# Designing a minibinder for an HNH homing endonuclease

The target is an HNH homing endonuclease from Bacillaceae.

Target sequence: MKNHVLNQIEGSESGRFKNAVRFINEKTMLIYCMNHKLDIFDVIIDIEDLPRIVERYSSIYVNDKGYAYGNVRKANRKEQLHRFIIGGTKEGYVCHHRNGISLDNRKSNLNEISFADNLRAARKSNAKSGFRNVYTSRNGKFQVRVTMNGKTKNFGTYPTAEEANEIAIVKRKEMYGNLEGGDVVCY

Starting binder: LEKLQKLLEFVFGMDDDEAPEAYKIAKKAFKDMLKTTTDPETRKIIEILIEFIEIQEKHIKESNQ

Computed backbone of the complex, before any changes:
Amino acid sequence: MKNHVLNQIEGSESGRFKNAVRFINEKTMLIYCMNHKLDIFDVIIDIEDLPRIVERYSSIYVNDKGYAYGNVRKANRKEQLHRFIIGGTKEGYVCHHRNGISLDNRKSNLNEISFADNLRAARKSNAKSGFRNVYTSRNGKFQVRVTMNGKTKNFGTYPTAEEANEIAIVKRKEMYGNLEGGDVVCY
Amino acid sequence: LEKLQKLLEFVFGMDDDEAPEAYKIAKKAFKDMLKTTTDPETRKIIEILIEFIEIQEKHIKESNQ
Repeated sequence: MKNHVLNQIEGSESGRFKNAVRFINEKTMLIYCMNHKLDIFDVIIDIEDLPRIVERYSSIYVNDKGYAYGNVRKANRKEQLHRFIIGGTKEGYVCHHRNGISLDNRKSNLNEISFADNLRAARKSNAKSGFRNVYTSRNGKFQVRVTMNGKTKNFGTYPTAEEANEIAIVKRKEMYGNLEGGDVVCY
Repeated sequence: LEKLQKLLEFVFGMDDDEAPEAYKIAKKAFKDMLKTTTDPETRKIIEILIEFIEIQEKHIKESNQ
């Protein structure tokens, strides 16, 4: 049990891909992944990307921020899965998950936008964040609050809604993951 | 899609010692299905699964070298 989890999280030199996969529909698969706490996550990909993922990575895992990473074969190296899927990130550009779900790595959900366009999109949106558990503050910053059992915890204030949303995703999973299961899967 | 998923579960249910034989069985089953499948989307999925198995077979052989 622990050795299998360590192989998925830290990688392995042994040959075959360590994660199980499941069809959702004719274009989409789940990769079943864990984090270091053994929480189970559904990482969503296009079926057409499966061969190149298994060729490069021995396993896929979820980091503390709720992003999918791959352990590069025969290397002590970990890479962001979404960057691999879109072919890297051009200088001055960032990768953006359109629906705000960091584990949804279908190409239709991934997008390169410039830093300038990212800033314009943030200004164009109302000061209200549009992200679950992300609240605007008076100073133009974004606060993460998560409520469980009627108690609200504040997990800090961040300069952008996207940064705050990354934290909100992680904190929701930490607080609700054992109780709600598959909360990270979005179709 | 159900038959394809069951073949995948068969492959993933095998330990490392059993996996090479399971890959042979699953690959043959996929190739046989391809002979009778006419739907272009389903054919593409089967071809992707065959490629997936061949990549797995390659990596197992490299590990044993």

All structures here are computer models, and every effect on binding is predicted from them rather than measured.

## Along binder helices 1 and 3

Q: What does Leu4→Pro + His59→Phe do to the starting binder? Its Leu4 rests on target Phe23, while His59 touches target Gly15, Glu55 and Arg73, hydrogen-bonding to the last.

A: The predicted gain is large, and this becomes the current lead. Both new residues keep the old neighbours, though the hydrogen bond goes. A phenyl ring may cover the target's side chains better, or proline may suit the start of helix 1; the step cannot separate them.

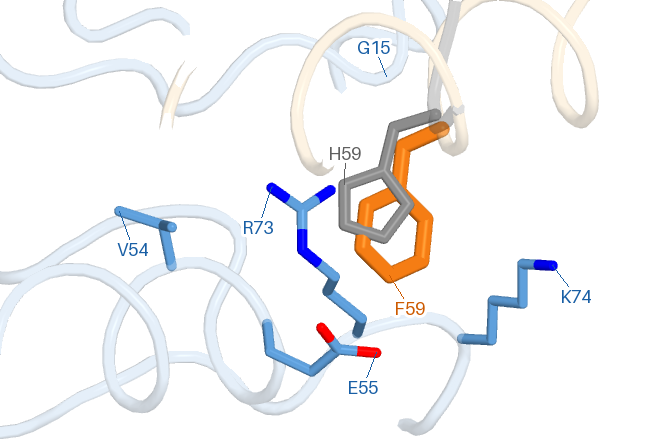
His59→Phe, with the old side chain gray, the new one orange, and target residues including Glu55 and Arg73 blue. Here and below, any dashes link polar atoms that lie close in one sampled model; only those that persist from model to model count as bonds in the text.

Q: How does Gln5→Lys + Ile55→His fare? Binder Gln5 touches target Arg22 and Phe23 and hydrogen-bonds to the latter's backbone; Ile55 lies against target Pro51, Val54 and Glu55.

A: Predicted affinity is far lower, and the binder cannot be placed reliably. Lysine may be repelled by target Arg22, and histidine may be too polar for its patch.

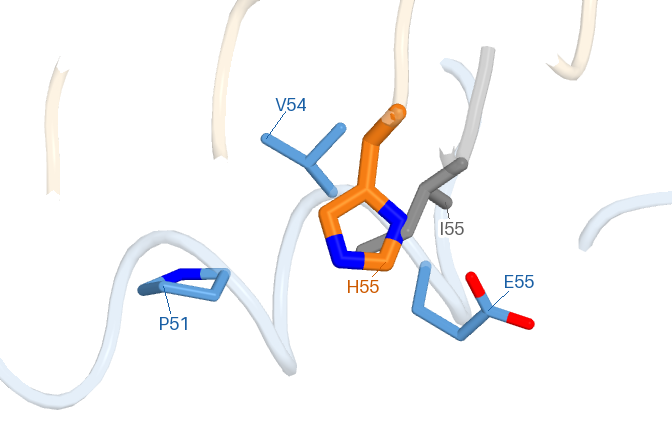
Ile55→His beside target Pro51, Val54 and Glu55.

Q: What about Phe12→Tyr + Gln56→Ile? Binder Phe12 meets target Ala20 and Val21; Gln56 touches target Arg16 and Phe17, hydrogen-bonding to the latter's backbone.

A: This is a much poorer predicted binder, with no dependable bound arrangement. Isoleucine cannot supply the side-chain hydrogen bond, and tyrosine's hydroxyl may fit badly among nonpolar neighbours.

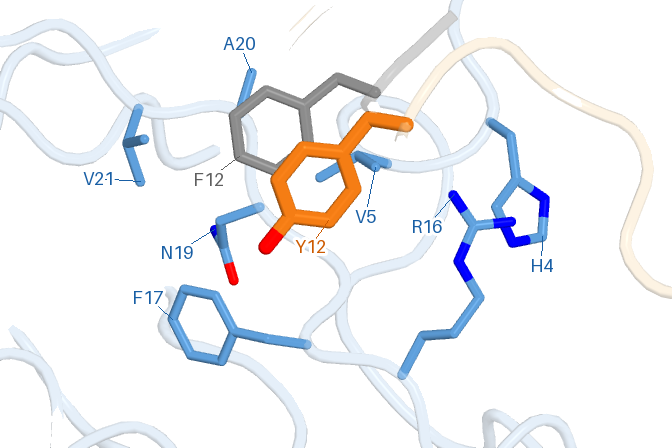
Phe12→Tyr near target Asn19, Ala20 and Val21.

Q: What follows from Leu49→Tyr + Gln56→Asp? Binder Leu49 leans on target Phe23, and Gln56 bonds to the backbone of target Phe17.

A: A large predicted loss follows, and the new contacts are uncertain. Tyrosine may be too bulky, while aspartate lacks the amide's hydrogen-bond donor.

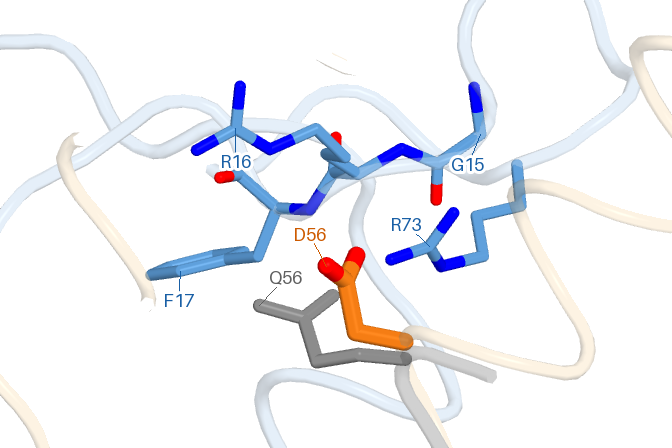
Gln56→Asp, overlaid on the earlier pose, near target Arg16 and Phe17.

## The binder's loops and neighbouring helices

Q: What is the effect of Asp16→Glu + Phe52→Ile? Binder Asp16 touches target Ser14 and forms a salt bridge with target Arg16; Phe52 covers target Leu50 and Val54.

A: The pair is predicted to weaken binding greatly. Glu16 hydrogen-bonds to target Ser14 but loses the salt bridge, and Ile52 trades target Val54 for Pro51. Either a misplaced charge or the missing ring could be responsible.

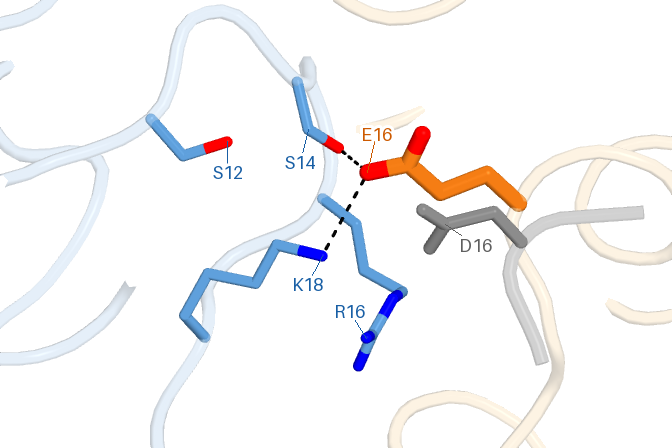
Asp16→Glu among target Ser12, Ser14 and Arg16.

Q: What happens with Leu1→Phe + Asp15→Gln? Binder Leu1 contacts target Phe23, Asn25 and Glu26, while Asp15 only grazes target Arg16.

A: The step is predicted to be about neutral, so the current lead stays. Phe1 keeps target Phe23 and Glu26, and Gln15 remains peripheral. Both positions probably tolerate some variety.

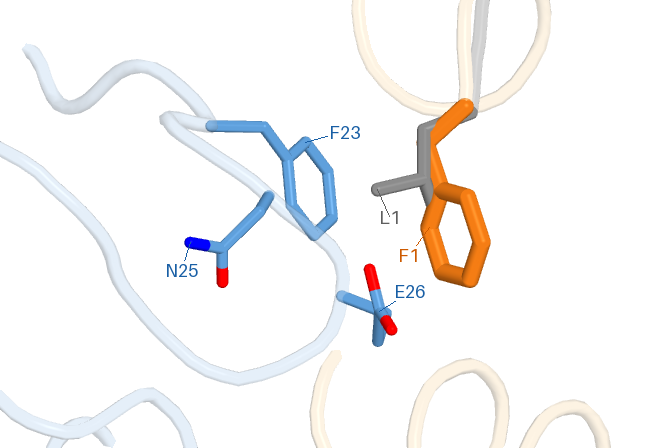
Leu1→Phe by target Phe23, Asn25 and Glu26.

Q: How does Gly13→Asn + Gln56→Asn compare? Binder Gly13 brushes target His4, and Gln56 lies against target Arg16 and Phe17.

A: Predicted affinity is higher, and both replacements join the current lead. Asn13 has no consistent partner here, while Asn56 retains target Arg16 and the bond to the Phe17 backbone. The shorter amide may make that bond with less flexibility to lose, though its effect is not isolated.

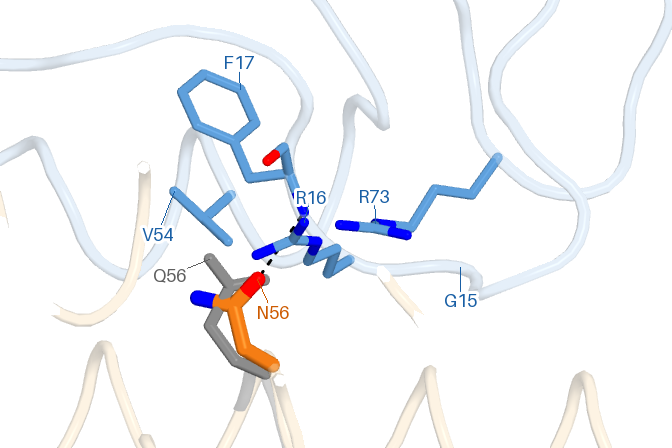
Gln56→Asn next to target Arg16 and Phe17.

Q: What comes of Leu8→Thr + Phe52→Leu? Binder Leu8 sits on target Phe23, and Phe52 now touches target Phe17, Leu50 and Val54.

A: The combination is predicted to be strongly deleterious, and no trustworthy complex emerges. Shrinking both side chains probably leaves nonpolar target surface poorly covered.

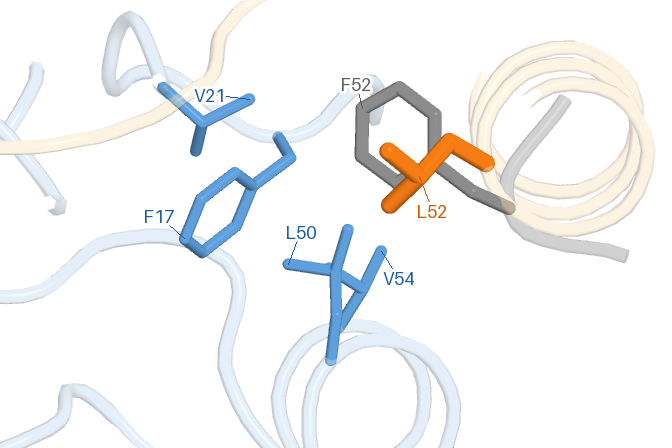
Phe52→Leu, overlaid on the earlier pose, near target Phe17, Leu50 and Val54.

Q: And Met14→Ser + Asp15→Asn? The backbone of binder Met14 hydrogen-bonds to target Arg16, which Asp15 scarcely reaches.

A: This is a better predicted binder and becomes the current lead. Binder Ser14 keeps that bond, adding a side-chain hydrogen bond to target Arg16 and a backbone one to target Gln8. Asn15 stays marginal, so serine's new bonds are a plausible but unproven cause.

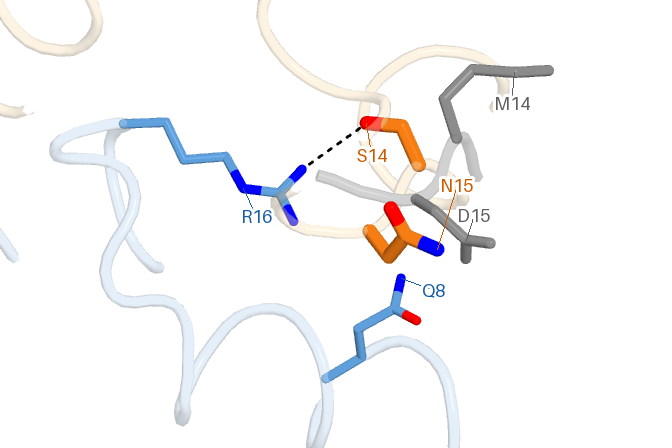
Met14→Ser + Asp15→Asn beside target Gln8 and Arg16.

## Around target Arg16, Phe23 and Glu55

Q: What does Asn15→Pro + Phe59→His do? Binder Asn15 lightly touches target Gln8 and Arg16; Phe59 rests on target Glu55 and Arg73.

A: It brings a predicted loss. His59 hydrogen-bonds to target Arg73 and the Glu55 backbone, but binder Ser14 loses its side-chain bond to target Arg16. Proline may distort the loop, or phenylalanine may suit position 59 better, consistent with the first step.

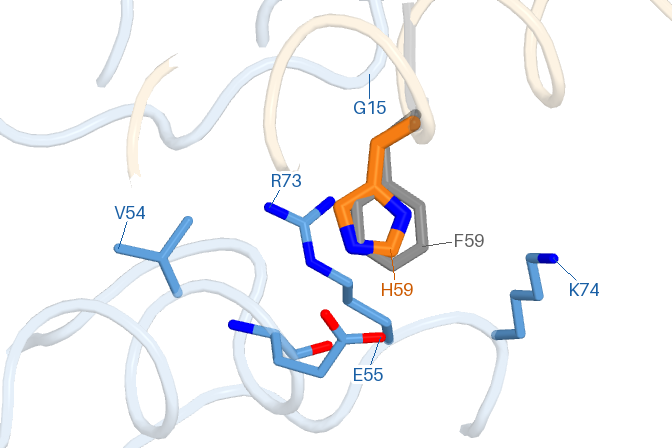
Phe59→His near target Glu55 and Arg73.

Q: How does Leu49→Ile + Lys58→Pro fare? Binder Leu49 contacts target Phe23, and Lys58 pairs its charge with target Glu55.

A: Predicted affinity is much lower, with the binder's placement unresolved. Proline cannot form the salt bridge and probably disrupts helix 3, obscuring any effect of isoleucine.

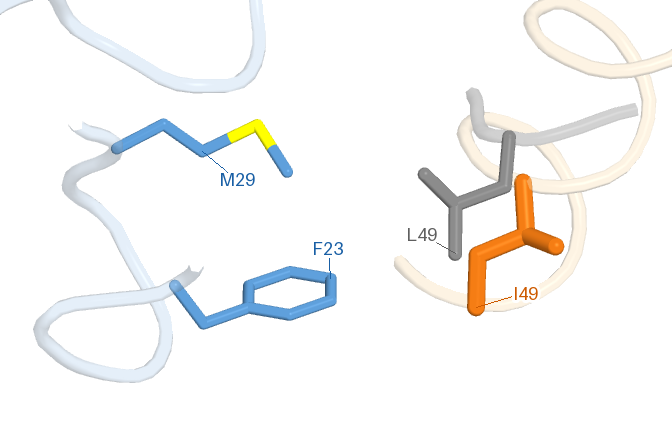
Leu49→Ile, overlaid on the earlier pose, by target Phe23 and Met29.

Q: What about Phe52→Met + Phe59→Leu? Binder Phe52 lies on target Leu50 and Val54, and Phe59 on target Glu55 and Arg73.

A: The predicted loss is large. The binder shifts, and neither new residue holds a steady contact. Hydrophobicity alone seems insufficient; one or both sites may need a flat ring.

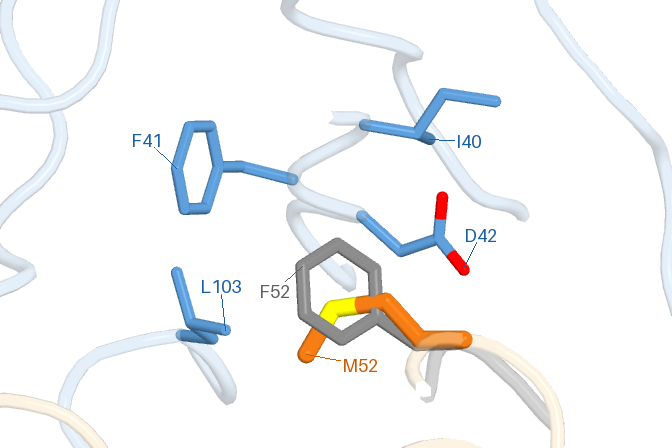
Phe52→Met with target Ile40, Phe41, Asp42 and Leu103.

Q: What happens with Glu51→Lys + Asn56→Arg? Binder Glu51 touches target Pro51; Asn56 meets target Arg16 and bonds to the Phe17 backbone.

A: Binding is predicted to weaken sharply, and the model finds no convincing fit. Arginine may be too long here and repelled by target Arg16, although the charge reversal at 51 could also matter.

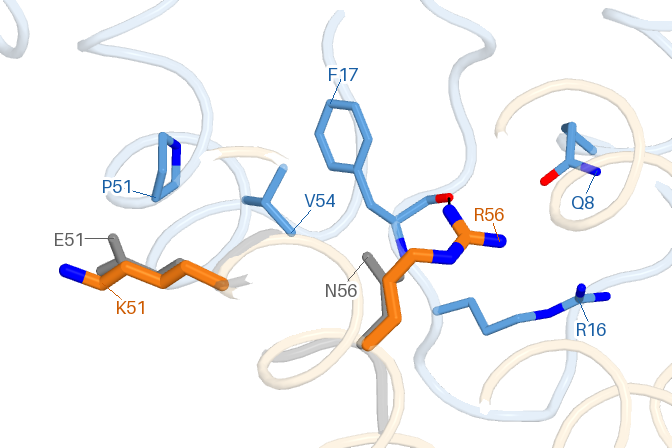
Glu51→Lys + Asn56→Arg near target Arg16, Phe17 and Pro51.

Q: How does Tyr23→Glu + Phe52→Leu compare? Binder Tyr23, in helix 2, leans on target Arg16, and Phe52 covers target Leu50 and Val54.

A: It is a far poorer predicted binder. Leu52 keeps both neighbours and adds target Pro51, but Glu23 hardly reaches target Arg16, which also loses its bond to the binder's Ser14 side chain. Losing either ring may loosen the packing.

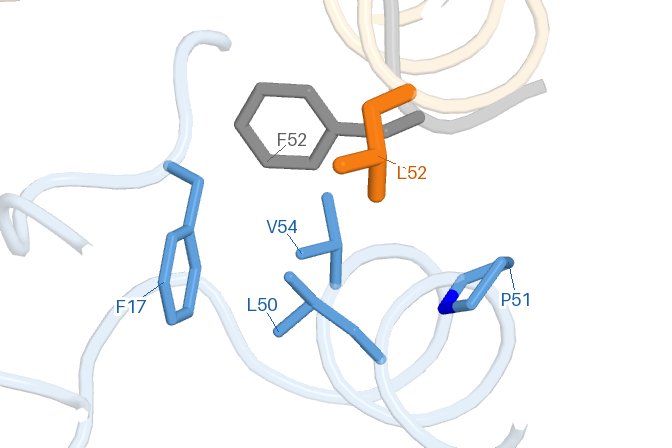
Phe52→Leu among target Phe17, Leu50, Pro51 and Val54.

Q: What is the effect of Ser14→Glu + Phe59→Asp? Binder Ser14 hydrogen-bonds to target Gln8 and Arg16; Phe59 touches target Glu55 and Arg73.

A: The step is predicted to be highly deleterious, leaving no reliable contacts to inspect. Glutamate may crowd the loop, and aspartate would put negative charge beside target Glu55.

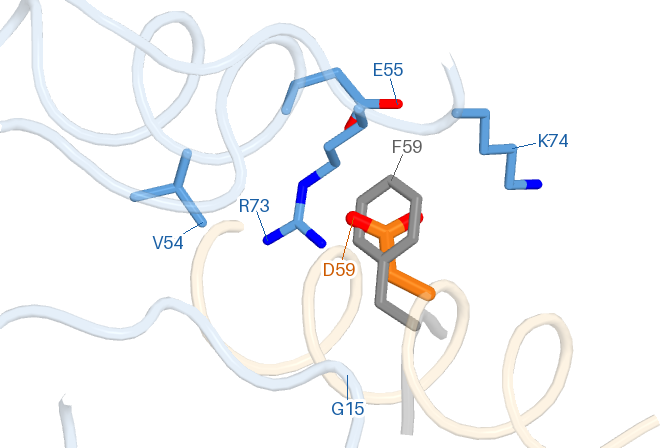
Phe59→Asp, overlaid on the earlier pose, near target Glu55 and Arg73.

## The whole interface

The best design carries Leu4→Pro + Gly13→Asn + Met14→Ser + Asp15→Asn + Gln56→Asn + His59→Phe. It is a far better predicted binder than the start, with a confidently modelled interface.

Final binder: LEKPQKLLEFVFNSNDDEAPEAYKIAKKAFKDMLKTTTDPETRKIIEILIEFIEINEKFIKESNQ

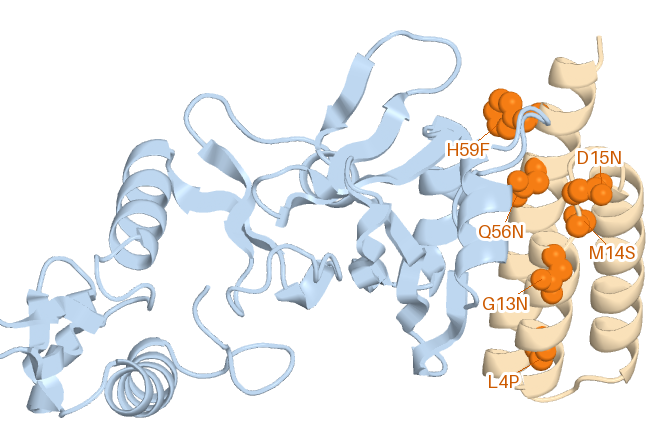
The final complex, with the target pale blue, the binder pale orange and the changed side chains as orange spheres.

Since replacements come in pairs, preferences at single positions are inferences. The predictions favor nonpolar cover for target Phe23, supplied by binder Leu1, Pro4, Leu8, Ile45 and Leu49, with Phe12 on target Ala20 and Val21. Binder Ile48, Phe52 and Ile55 line the target surface from Ile47 to Glu55, and Phe59 rests on target Glu55 and Arg73.

Around target Arg16, they favor short polar side chains on the binder: serine at 14, aspartate at 16 for the salt bridge, and asparagine at 56 to bond with the backbone of target Phe17. Binder Tyr23 adds a ring against that arginine.

They argue against removing the rings at binder positions 52 and 59, exchanging the amide at 56 for a charged or nonpolar group, making the nonpolar contacts polar, or placing proline within helix 3.